Designing a minibinder against a DUF1990 domain-containing protein

How can a small protein grip a surface that mixes strand backbone, charged side chains and aromatic rings? Polar groups that give up water need new partners, while nonpolar ones need neighbors of matching shape. This is the problem posed by a site made of strands, helices and a loop on a DUF1990 domain-containing protein from Microbacteriaceae. All structures and outcomes described here are computed, and none comes from an experiment.

Target sequence, possibly one domain of the protein: MTESARRSNYSADRSVSYGSVGATQAADVLVFPPQGFSSSQSEFRLGSGQERFDAASAALMTWGVPRGSRLEVLKIDQADSEGYAGLLFNEFGAPIAPTSDVLDQLYSSDGTPFLSAGTTIELAGVWAPSKISSSYRVIYVVREDRRMGYALGTLDFEPVIGEEYFGVEWREDDSVWAVVRSVTSIAEGRKYAWSAPLIRARQWWLRRHYVRALLPARSV

Starting binder, 90 residues: MKKYDNKLIKVGTEVAFKDDDGLVVKGKIISETTVEIEVFDKDGEKILTNRLYNDELARNPTKSMSVKEFKKVVKDQIGYDLDEFEEIKV

Predicted starting complex, target first:
């Protein structure tokens, strides 16, 4: 008997397509990514001060990164309060355990709910020129006085699997930064070996947009 | 190709480039597997950092990167065309 007999209680039918869930919070991931994965981190300065941090955080947590990155949001399925609640991390970035405790729902100033762990999103345009949708799950959320963020894990098995973290940091020198940290692998198979350089170029193109997506109204 | 484009950047060394407007791009191969790029505006403020793990370097740890390859990485990753910059001493 398979594990599928329990899936009906949570309505979530899909598992993430990669094994190192939460890896984007591991302290050493940029030096020691999981075997077979590449890691990267991009940071872009958004401005300074609490007002900038608060605005960028609200944009981040209401899907500002895909919206500001020329991607089309096809569908968002919010996690229910009794479903997936996310991951907790120790001071070294290692996952401690999944928790059933759900964070209080937050809203932007216009009443739009913040994304939460377990939310799934379906995007068009990730793999241009293809119109094939790409599906992701929010693996965890970070809510700290000076850091807001979340990670998406892939639900599809091709062309890329892995996890990407999107965050906003308000640093001690008053600067506010967008942070994009990625731990990804190109799917195995002969067709992807031949396409790998194009896939990597697309990843870098996307990440350039991701890290700038939260700039005020002047982003392109 | 400029006269320094086939020069090799070895692990632990830095290169820097500056445009006419004062923007500075610095690069470093900081380990056998990790490349770091920093961009500074005309006032000296850091505005972008990009760090990545490079699987190809991990499989060939003695590999160095030419300045030409570095310029391609910068153009691909962060969008600056370093052929429009002048290399400066670090």
């Amino acid at each position: 008997m398979t594990e599928s007999a329990r899936r009906s209680n949570y309505s979530a039918d899909r598992s993430v397509s990669y094994g190192s869930v939460g890896a984007t919070q591991a302290a050493d991931v940029l030096v020691f990514p999981p075997q077979g994965f590449s890691s990267s981190q991009s940071e872009f300065r958004l401005g300074s001060g609490q007002e900038r941090f608060d605005a960028a955080s609200a944009a981040l947590m209401t899907w500002g990164v895909p919206r500001g990155s020329r991607l089309e949001v096809l569908k968002i399925d919010q996690a229910d309060s009794e479903g997936y609640a996310g991951l907790l991390f120790n001071e070294f970035g290692a996952p401690i355990a999944p928790t059933s405790d759900v964070l209080d729902q937050l809203y932007s100033s216009d009443g739009t709910p913040f994304l939460s762990a377990g939310t799934t999103i379906e995007l068009a345009g990730v793999w241009a020129p293809s119109k094939i949708s790409s599906s992701y799950r929010v693996i965890y959320v970070v809510r700290e006085d000076r850091r807001m963020g979340y990670a998406l894990g892939t639900l599809d098995f091709e062309p890329v699997i892995g996890e990407e973290y999107f965050g906003v940091e308000w640093r001690e020198d008053d600067s506010v930064w967008a942070v994009v940290r990625s731990v990804t692998s190109i799917a195995e198979g002969r067709k992807y070996a031949w396409s790998a350089p194009l896939i990597r170029a697309r990843q870098w193109w996307l990440r350039r947009h991701y890290v700038r997506a939260l700039l005020p109204a002047r982003s392109v | 190709m400029k006269k320094y484009d086939n020069k090799l950047i070895k692990v632990g060394t830095e290169v820097a480039f500056k445009d006419d407007d004062g923007l500075v791009v610095k690069g470093k191969i900081i380990s056998e597997t990790t490349v770091e790029i920093e961009v500074f505006d005309k006032d000296g403020e850091k505005i972008l950092t990009n760090r990545l793990y490079n699987d190809e370097l991990a499989r060939n740890p003695t590999k160095s990167m030419s300045v030409k390859e570095f310029k391609k990485v910068v153009k691909d990753q962060i969008g600056y065309d370093l052929d429009e910059f002048e290399e400066i001493k670090v």

Every mutation is in the binder. Each variant is made from, and compared with, the working design, meaning the best one so far.

1. What does the loop mutation Glu45Pro do? Result: The variant comes out behind in the prediction. Binder Glu45 forms a salt bridge with target Arg45, whereas the proline variant cannot be placed reliably on the target. Proline removes the charge and restricts the backbone, and either could be responsible. Glutamate stays.

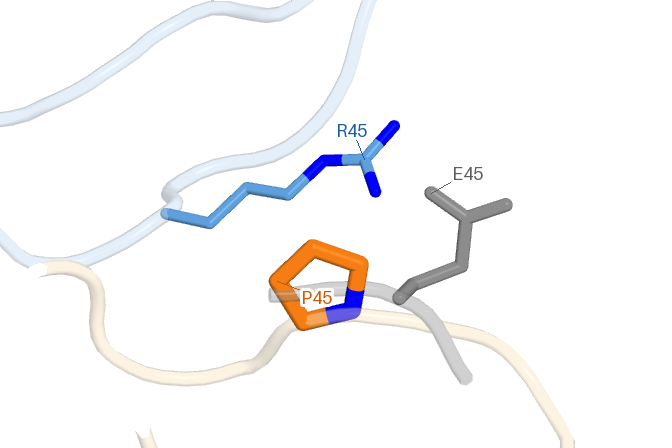
Glu45Pro laid onto the earlier design's pose near target Arg45, with the old side chain gray, the new one orange and the target blue. Dashes in these pictures mark polar contacts in a single prediction; only those that persist from model to model count as bonds in the text.

2. How does Leu48Val, in the binder's fourth strand, fare? Result: The predicted effect is negative. Leucine rests against target Phe44, and with valine no dependable binding arrangement emerges. The shorter side chain may fail to reach the ring, and the working design is unchanged.

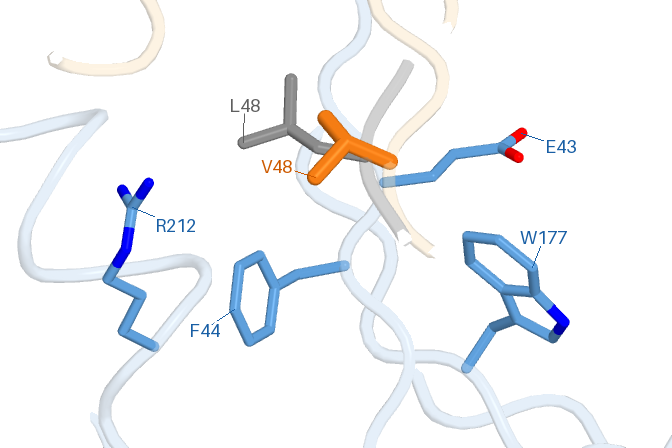
Leu48Val with target Glu43, Phe44, Trp177 and Arg212.

3. What follows from Lys46Leu, in the loop just before that strand? Result: The modelled interaction gets much stronger. Both side chains lie against target Trp177, so the partner is the same. Leucine plausibly fits the indole ring better and avoids holding a charge beside it. This variant becomes the working design.

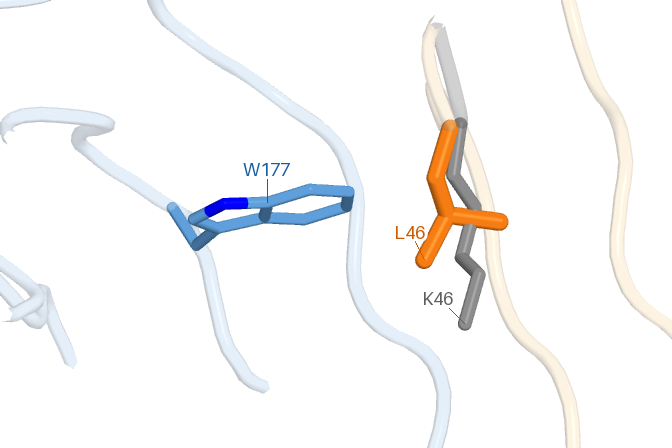
Lys46Leu beside target Trp177.

4. What happens when Leu46Phe, Leu48Ala and Arg51Val are combined? Result: The set is computed to be highly unfavorable and is dropped. In the working design, the two leucines touch target Trp177 and Phe44, respectively, and binder Arg51 pairs its backbone with target Gln41. The variant has no trustworthy pose, and the loss cannot be assigned to any one mutation.

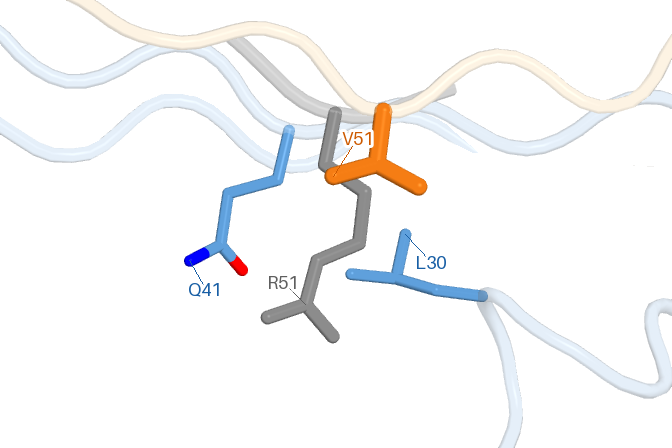
Arg51Val with target Leu30 and Gln41.

5. What is the effect of Leu46Met? Result: It falls far behind in the prediction. Leucine's packing on target Trp177 gives way to an uncertain placement of the binder. Methionine is also nonpolar, so the inference is that leucine's branched, less flexible shape matters as well. Leucine is retained.

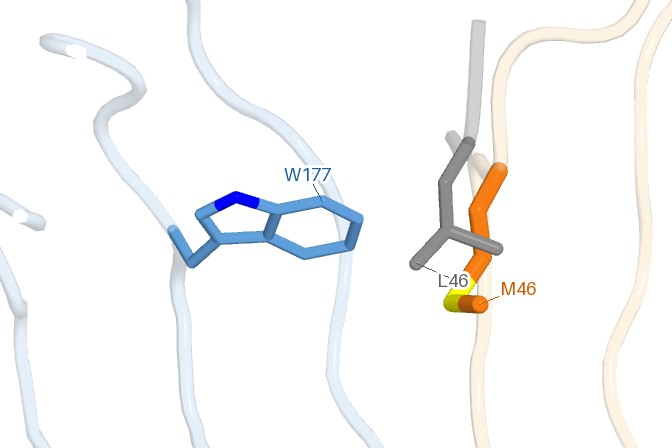
Leu46Met next to target Trp177.

6. How do Glu45Asp, Ile47Lys and Leu48Asn act together? Result: The modelled interaction gets much weaker, and none is kept. The original residues supply a salt bridge and a backbone hydrogen bond to target Arg45, plus packing on target Phe44. No reliable complex is predicted for the variant. A shorter acid, a positive charge near an arginine and poorer cover for the ring are all possible causes.

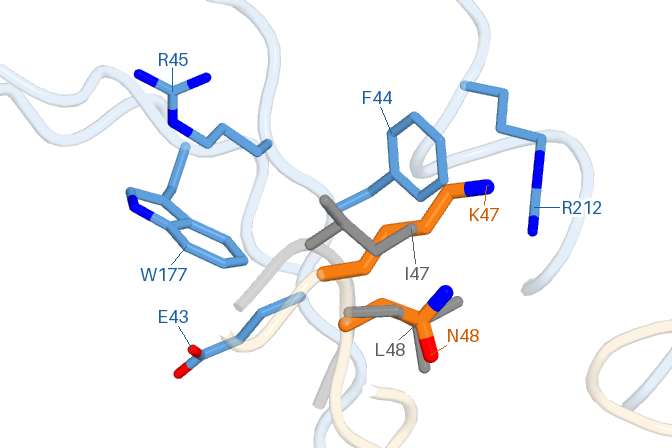
Leu48Asn and Ile47Lys among target Glu43, Phe44, Arg45, Trp177 and Arg212.

7. What does Ile47Ser, in the fourth strand, do alone? Result: Its predicted effect is strongly negative. Isoleucine's backbone hydrogen bond with target Arg45 disappears, and serine only grazes target Phe44. Binder Tyr53 also loses its packing on target Ser39. Serine favors strand geometry less than isoleucine does, which may explain how a side-chain change disrupts a backbone contact. Isoleucine remains.

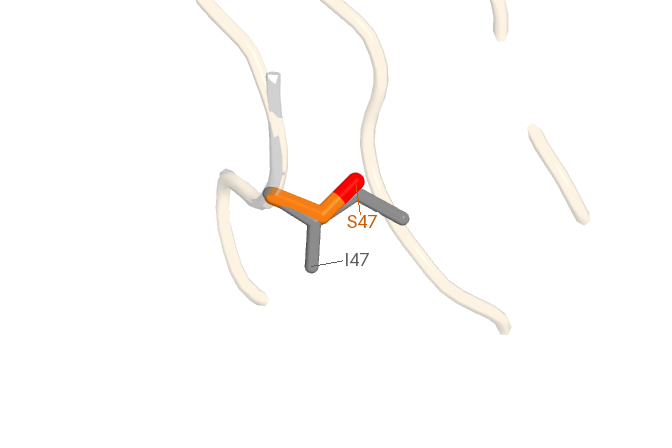
Ile47Ser, with the old binder laid onto the new pose.

8. Further along the strand, how does Thr49Lys compare? Result: It is computed to be very unfavorable. Threonine makes both a backbone pairing and a second hydrogen bond with target Glu43, while the lysine variant finds no convincing pose. An opposite charge might seem a natural partner for glutamate, but a short hydroxyl-bearing side chain appears to fit better. Threonine stays.

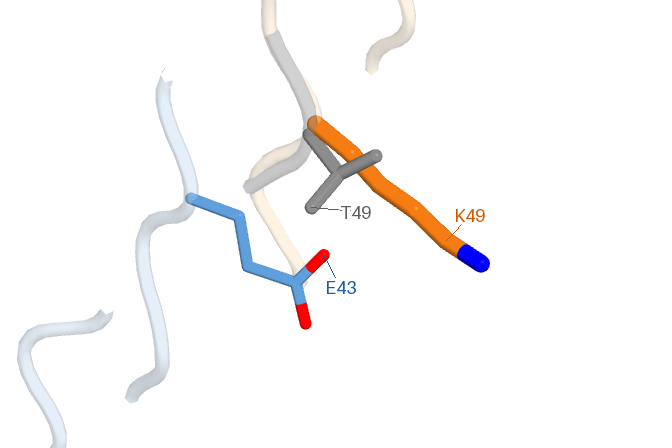
Thr49Lys beside target Glu43.

9. What comes of combining Ile47Val, Leu48Phe and Arg51Leu? Result: The variant lands far behind in the prediction and is set aside. The old residues pair with the backbone of target Arg45 and Gln41 and lean on target Phe44. With the new ones, the complex is too uncertain to show which mutation does the damage.

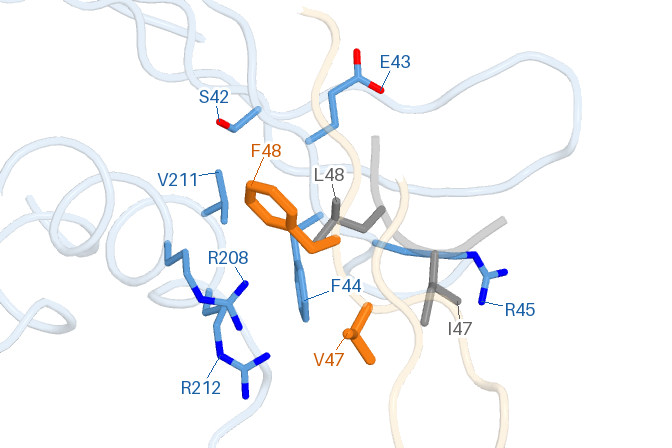
Leu48Phe and Ile47Val with target residues including Phe44, Arg45, Arg208 and Arg212.

10. How does the design respond to Leu46Lys, Arg51Gly and Tyr53Phe? Result: The predicted effect is heavily negative, so the working design stands. Beforehand, these positions meet target Trp177, Gln41, Pro33 and Ser39, and afterward no pose is dependable. Restoring lysine undoes the gain of variant 3 and probably contributes. Glycine may also loosen the strand, but neither it nor the lost tyrosine hydroxyl is tested alone.

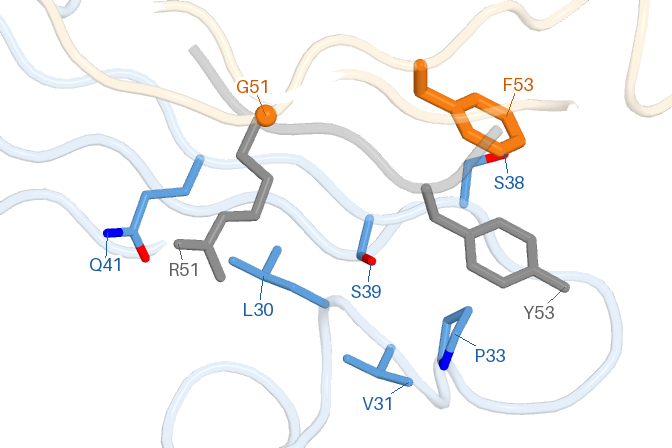
Tyr53Phe and Arg51Gly laid onto the earlier design's pose, near target Leu30, Val31, Pro33, Ser39 and Gln41.

11. What does the strand mutation Tyr53Lys do? Result: The modelled interaction gets weaker. Tyrosine sits against target Pro33 and Ser39 and pairs with the latter's backbone. Lysine instead touches target Leu30, Val31 and Pro33 and hydrogen-bonds to the valine's backbone, while binder Asp55 gains contact with target Ser38. These additions apparently do not repay the lost ring and strand pairing. Tyrosine is kept.

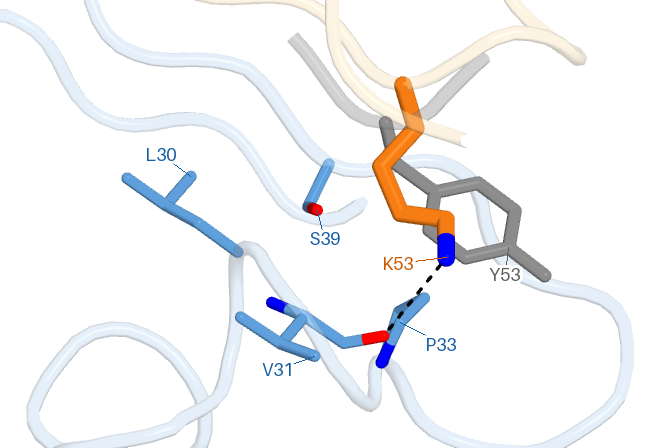
Tyr53Lys with target Leu30, Val31, Pro33 and Ser39.

12. In a loop after the binder's second helix, what is the effect of Gly79Trp? Result: It is computed to be strongly unfavorable. Glycine scarcely reaches target Arg208, whereas tryptophan lies against target Arg207 and Arg208, and binder Asn50 gains packing on target Ser42. However, binder Asp76 loses its contact with target Trp204 and its backbone hydrogen bond to target Arg208. The bulky ring may displace the helix, and glycine stays.

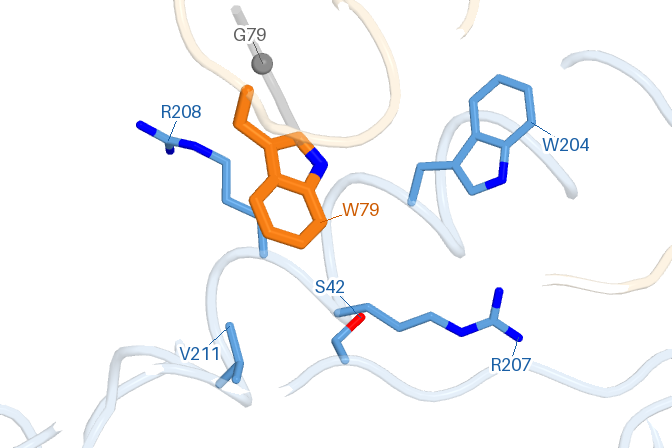
Gly79Trp among target Ser42, Trp204, Arg207, Arg208 and Val211.

13. Back in the fourth strand, how does Leu48Glu fare? Result: It comes out far ahead in the prediction. Glutamate preserves the packing on target Phe44 and adds a salt bridge with target Arg212, although binder Leu52 eases away from target Ser40. Its methylene groups probably cover the ring while its carboxylate reaches the arginine, a double role unavailable to leucine or valine. The mutation joins Lys46Leu in the working design.

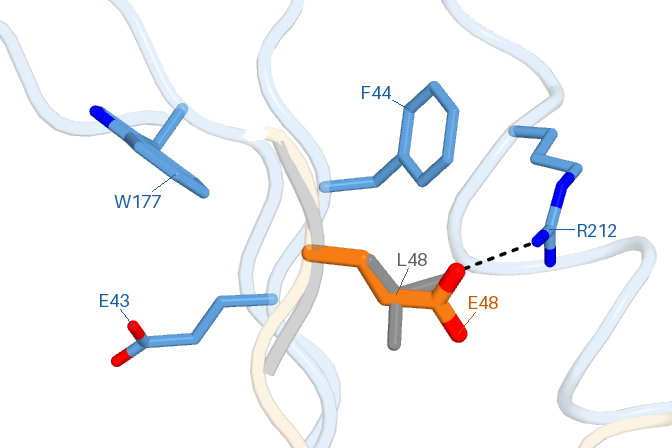
Leu48Glu with target Glu43, Phe44, Trp177 and Arg212.

14. What happens with Thr49Ser? Result: The two designs come out about level in the prediction. Serine keeps the backbone pairing with target Glu43 and touches that residue, but lacks threonine's second hydrogen bond. That bond therefore seems dispensable, and lysine's trouble here may be its length or charge. The working design keeps threonine.

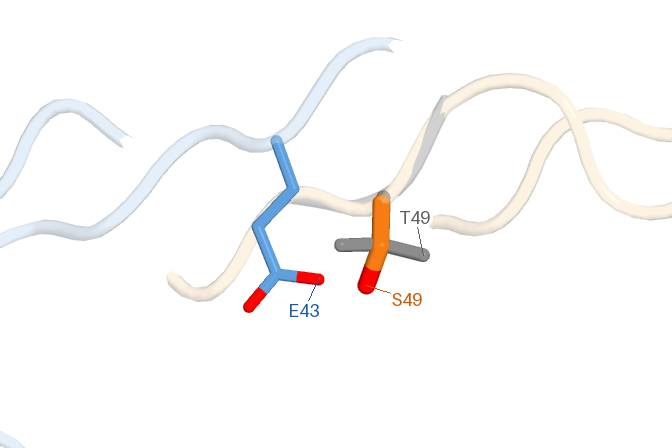
Thr49Ser beside target Glu43.

15. What do Leu52Ser and Tyr53Trp in the strand do together with Asp76Glu in the second helix? Result: The predicted effect is positive. Leucine only brushes target Ser39 and Ser40, whereas serine settles against target Ser40 and Trp204. Tryptophan keeps tyrosine's contact with target Pro33 and backbone pairing with target Ser39, while trading packing on target Ser38 and Ser39 for Val31. Glutamate, like aspartate, touches target Trp204, and it makes a backbone hydrogen bond to target Arg208. Binder Asn50 also reaches target Trp204, and binder Asp55 loses a hydrogen bond to target Ser38. A closer fit around these nonpolar target residues may explain the gain, but no single mutation can be credited. All three enter the working design.

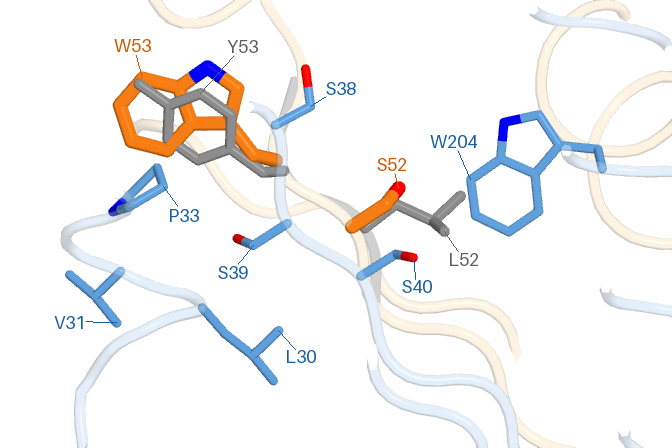
Tyr53Trp and Leu52Ser with target residues including Val31, Pro33, Ser39, Ser40 and Trp204.

16. How does Ile47Trp compare? Result: The modelled interaction is essentially unchanged. Tryptophan preserves the backbone hydrogen bond with target Arg45 and adds packing against it, to no clear benefit. Both isoleucine and tryptophan suit strands better than serine, suggesting that this position mainly holds the backbone in place. Isoleucine is retained.

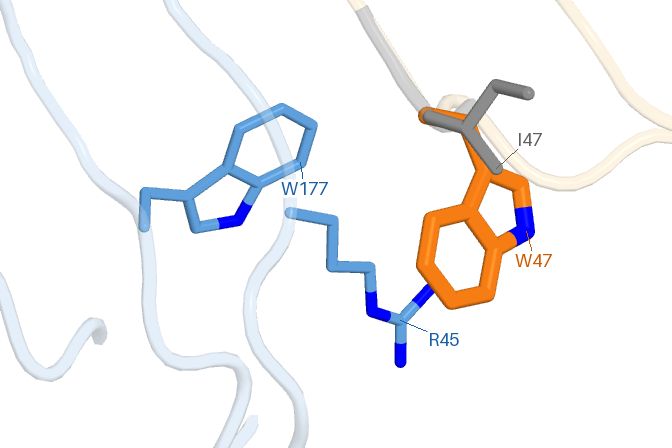
Ile47Trp with target Arg45 and Trp177.

The best design overall is variant 15, which carries Lys46Leu, Leu48Glu, Leu52Ser, Tyr53Trp and Asp76Glu. It comes out far ahead of the start in the prediction, and its interface is modelled with confidence.

Final sequence: MKKYDNKLIKVGTEVAFKDDDGLVVKGKIISETTVEIEVFDKDGELIETNRSWNDELARNPTKSMSVKEFKKVVKEQIGYDLDEFEEIKV

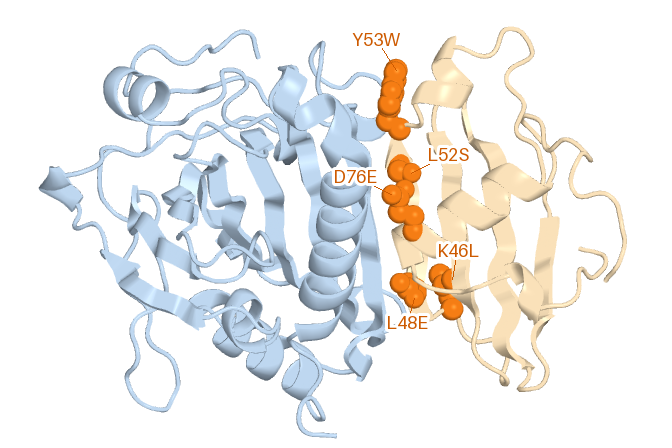
The whole final complex, with the target pale blue, the binder pale orange and the side chains that differ from the start as orange spheres.

What does this target want from a binder? The predictions favor a strand in which binder residues 47, 49, 51 and 53 pair with the backbone of target Arg45, Glu43, Gln41 and Ser39. Binder position 47 accepts isoleucine or tryptophan, 49 accepts threonine or serine, and 53 appears to prefer an aromatic ring against target Pro33. The largest computed gains come from binder Leu46 on target Trp177 and from binder Glu48, which meets both target Phe44 and Arg212. Binder Asn50, Ser52, Glu76 and Gln77 gather around target Trp204, though their separate contributions are unknown.

The predictions disfavor binders with proline at 45, lysine or methionine at 46, serine at 47, valine at 48, lysine at 49 or 53, or tryptophan at 79. More broadly, they favor added contacts only when the strand pairing and helix packing stay intact.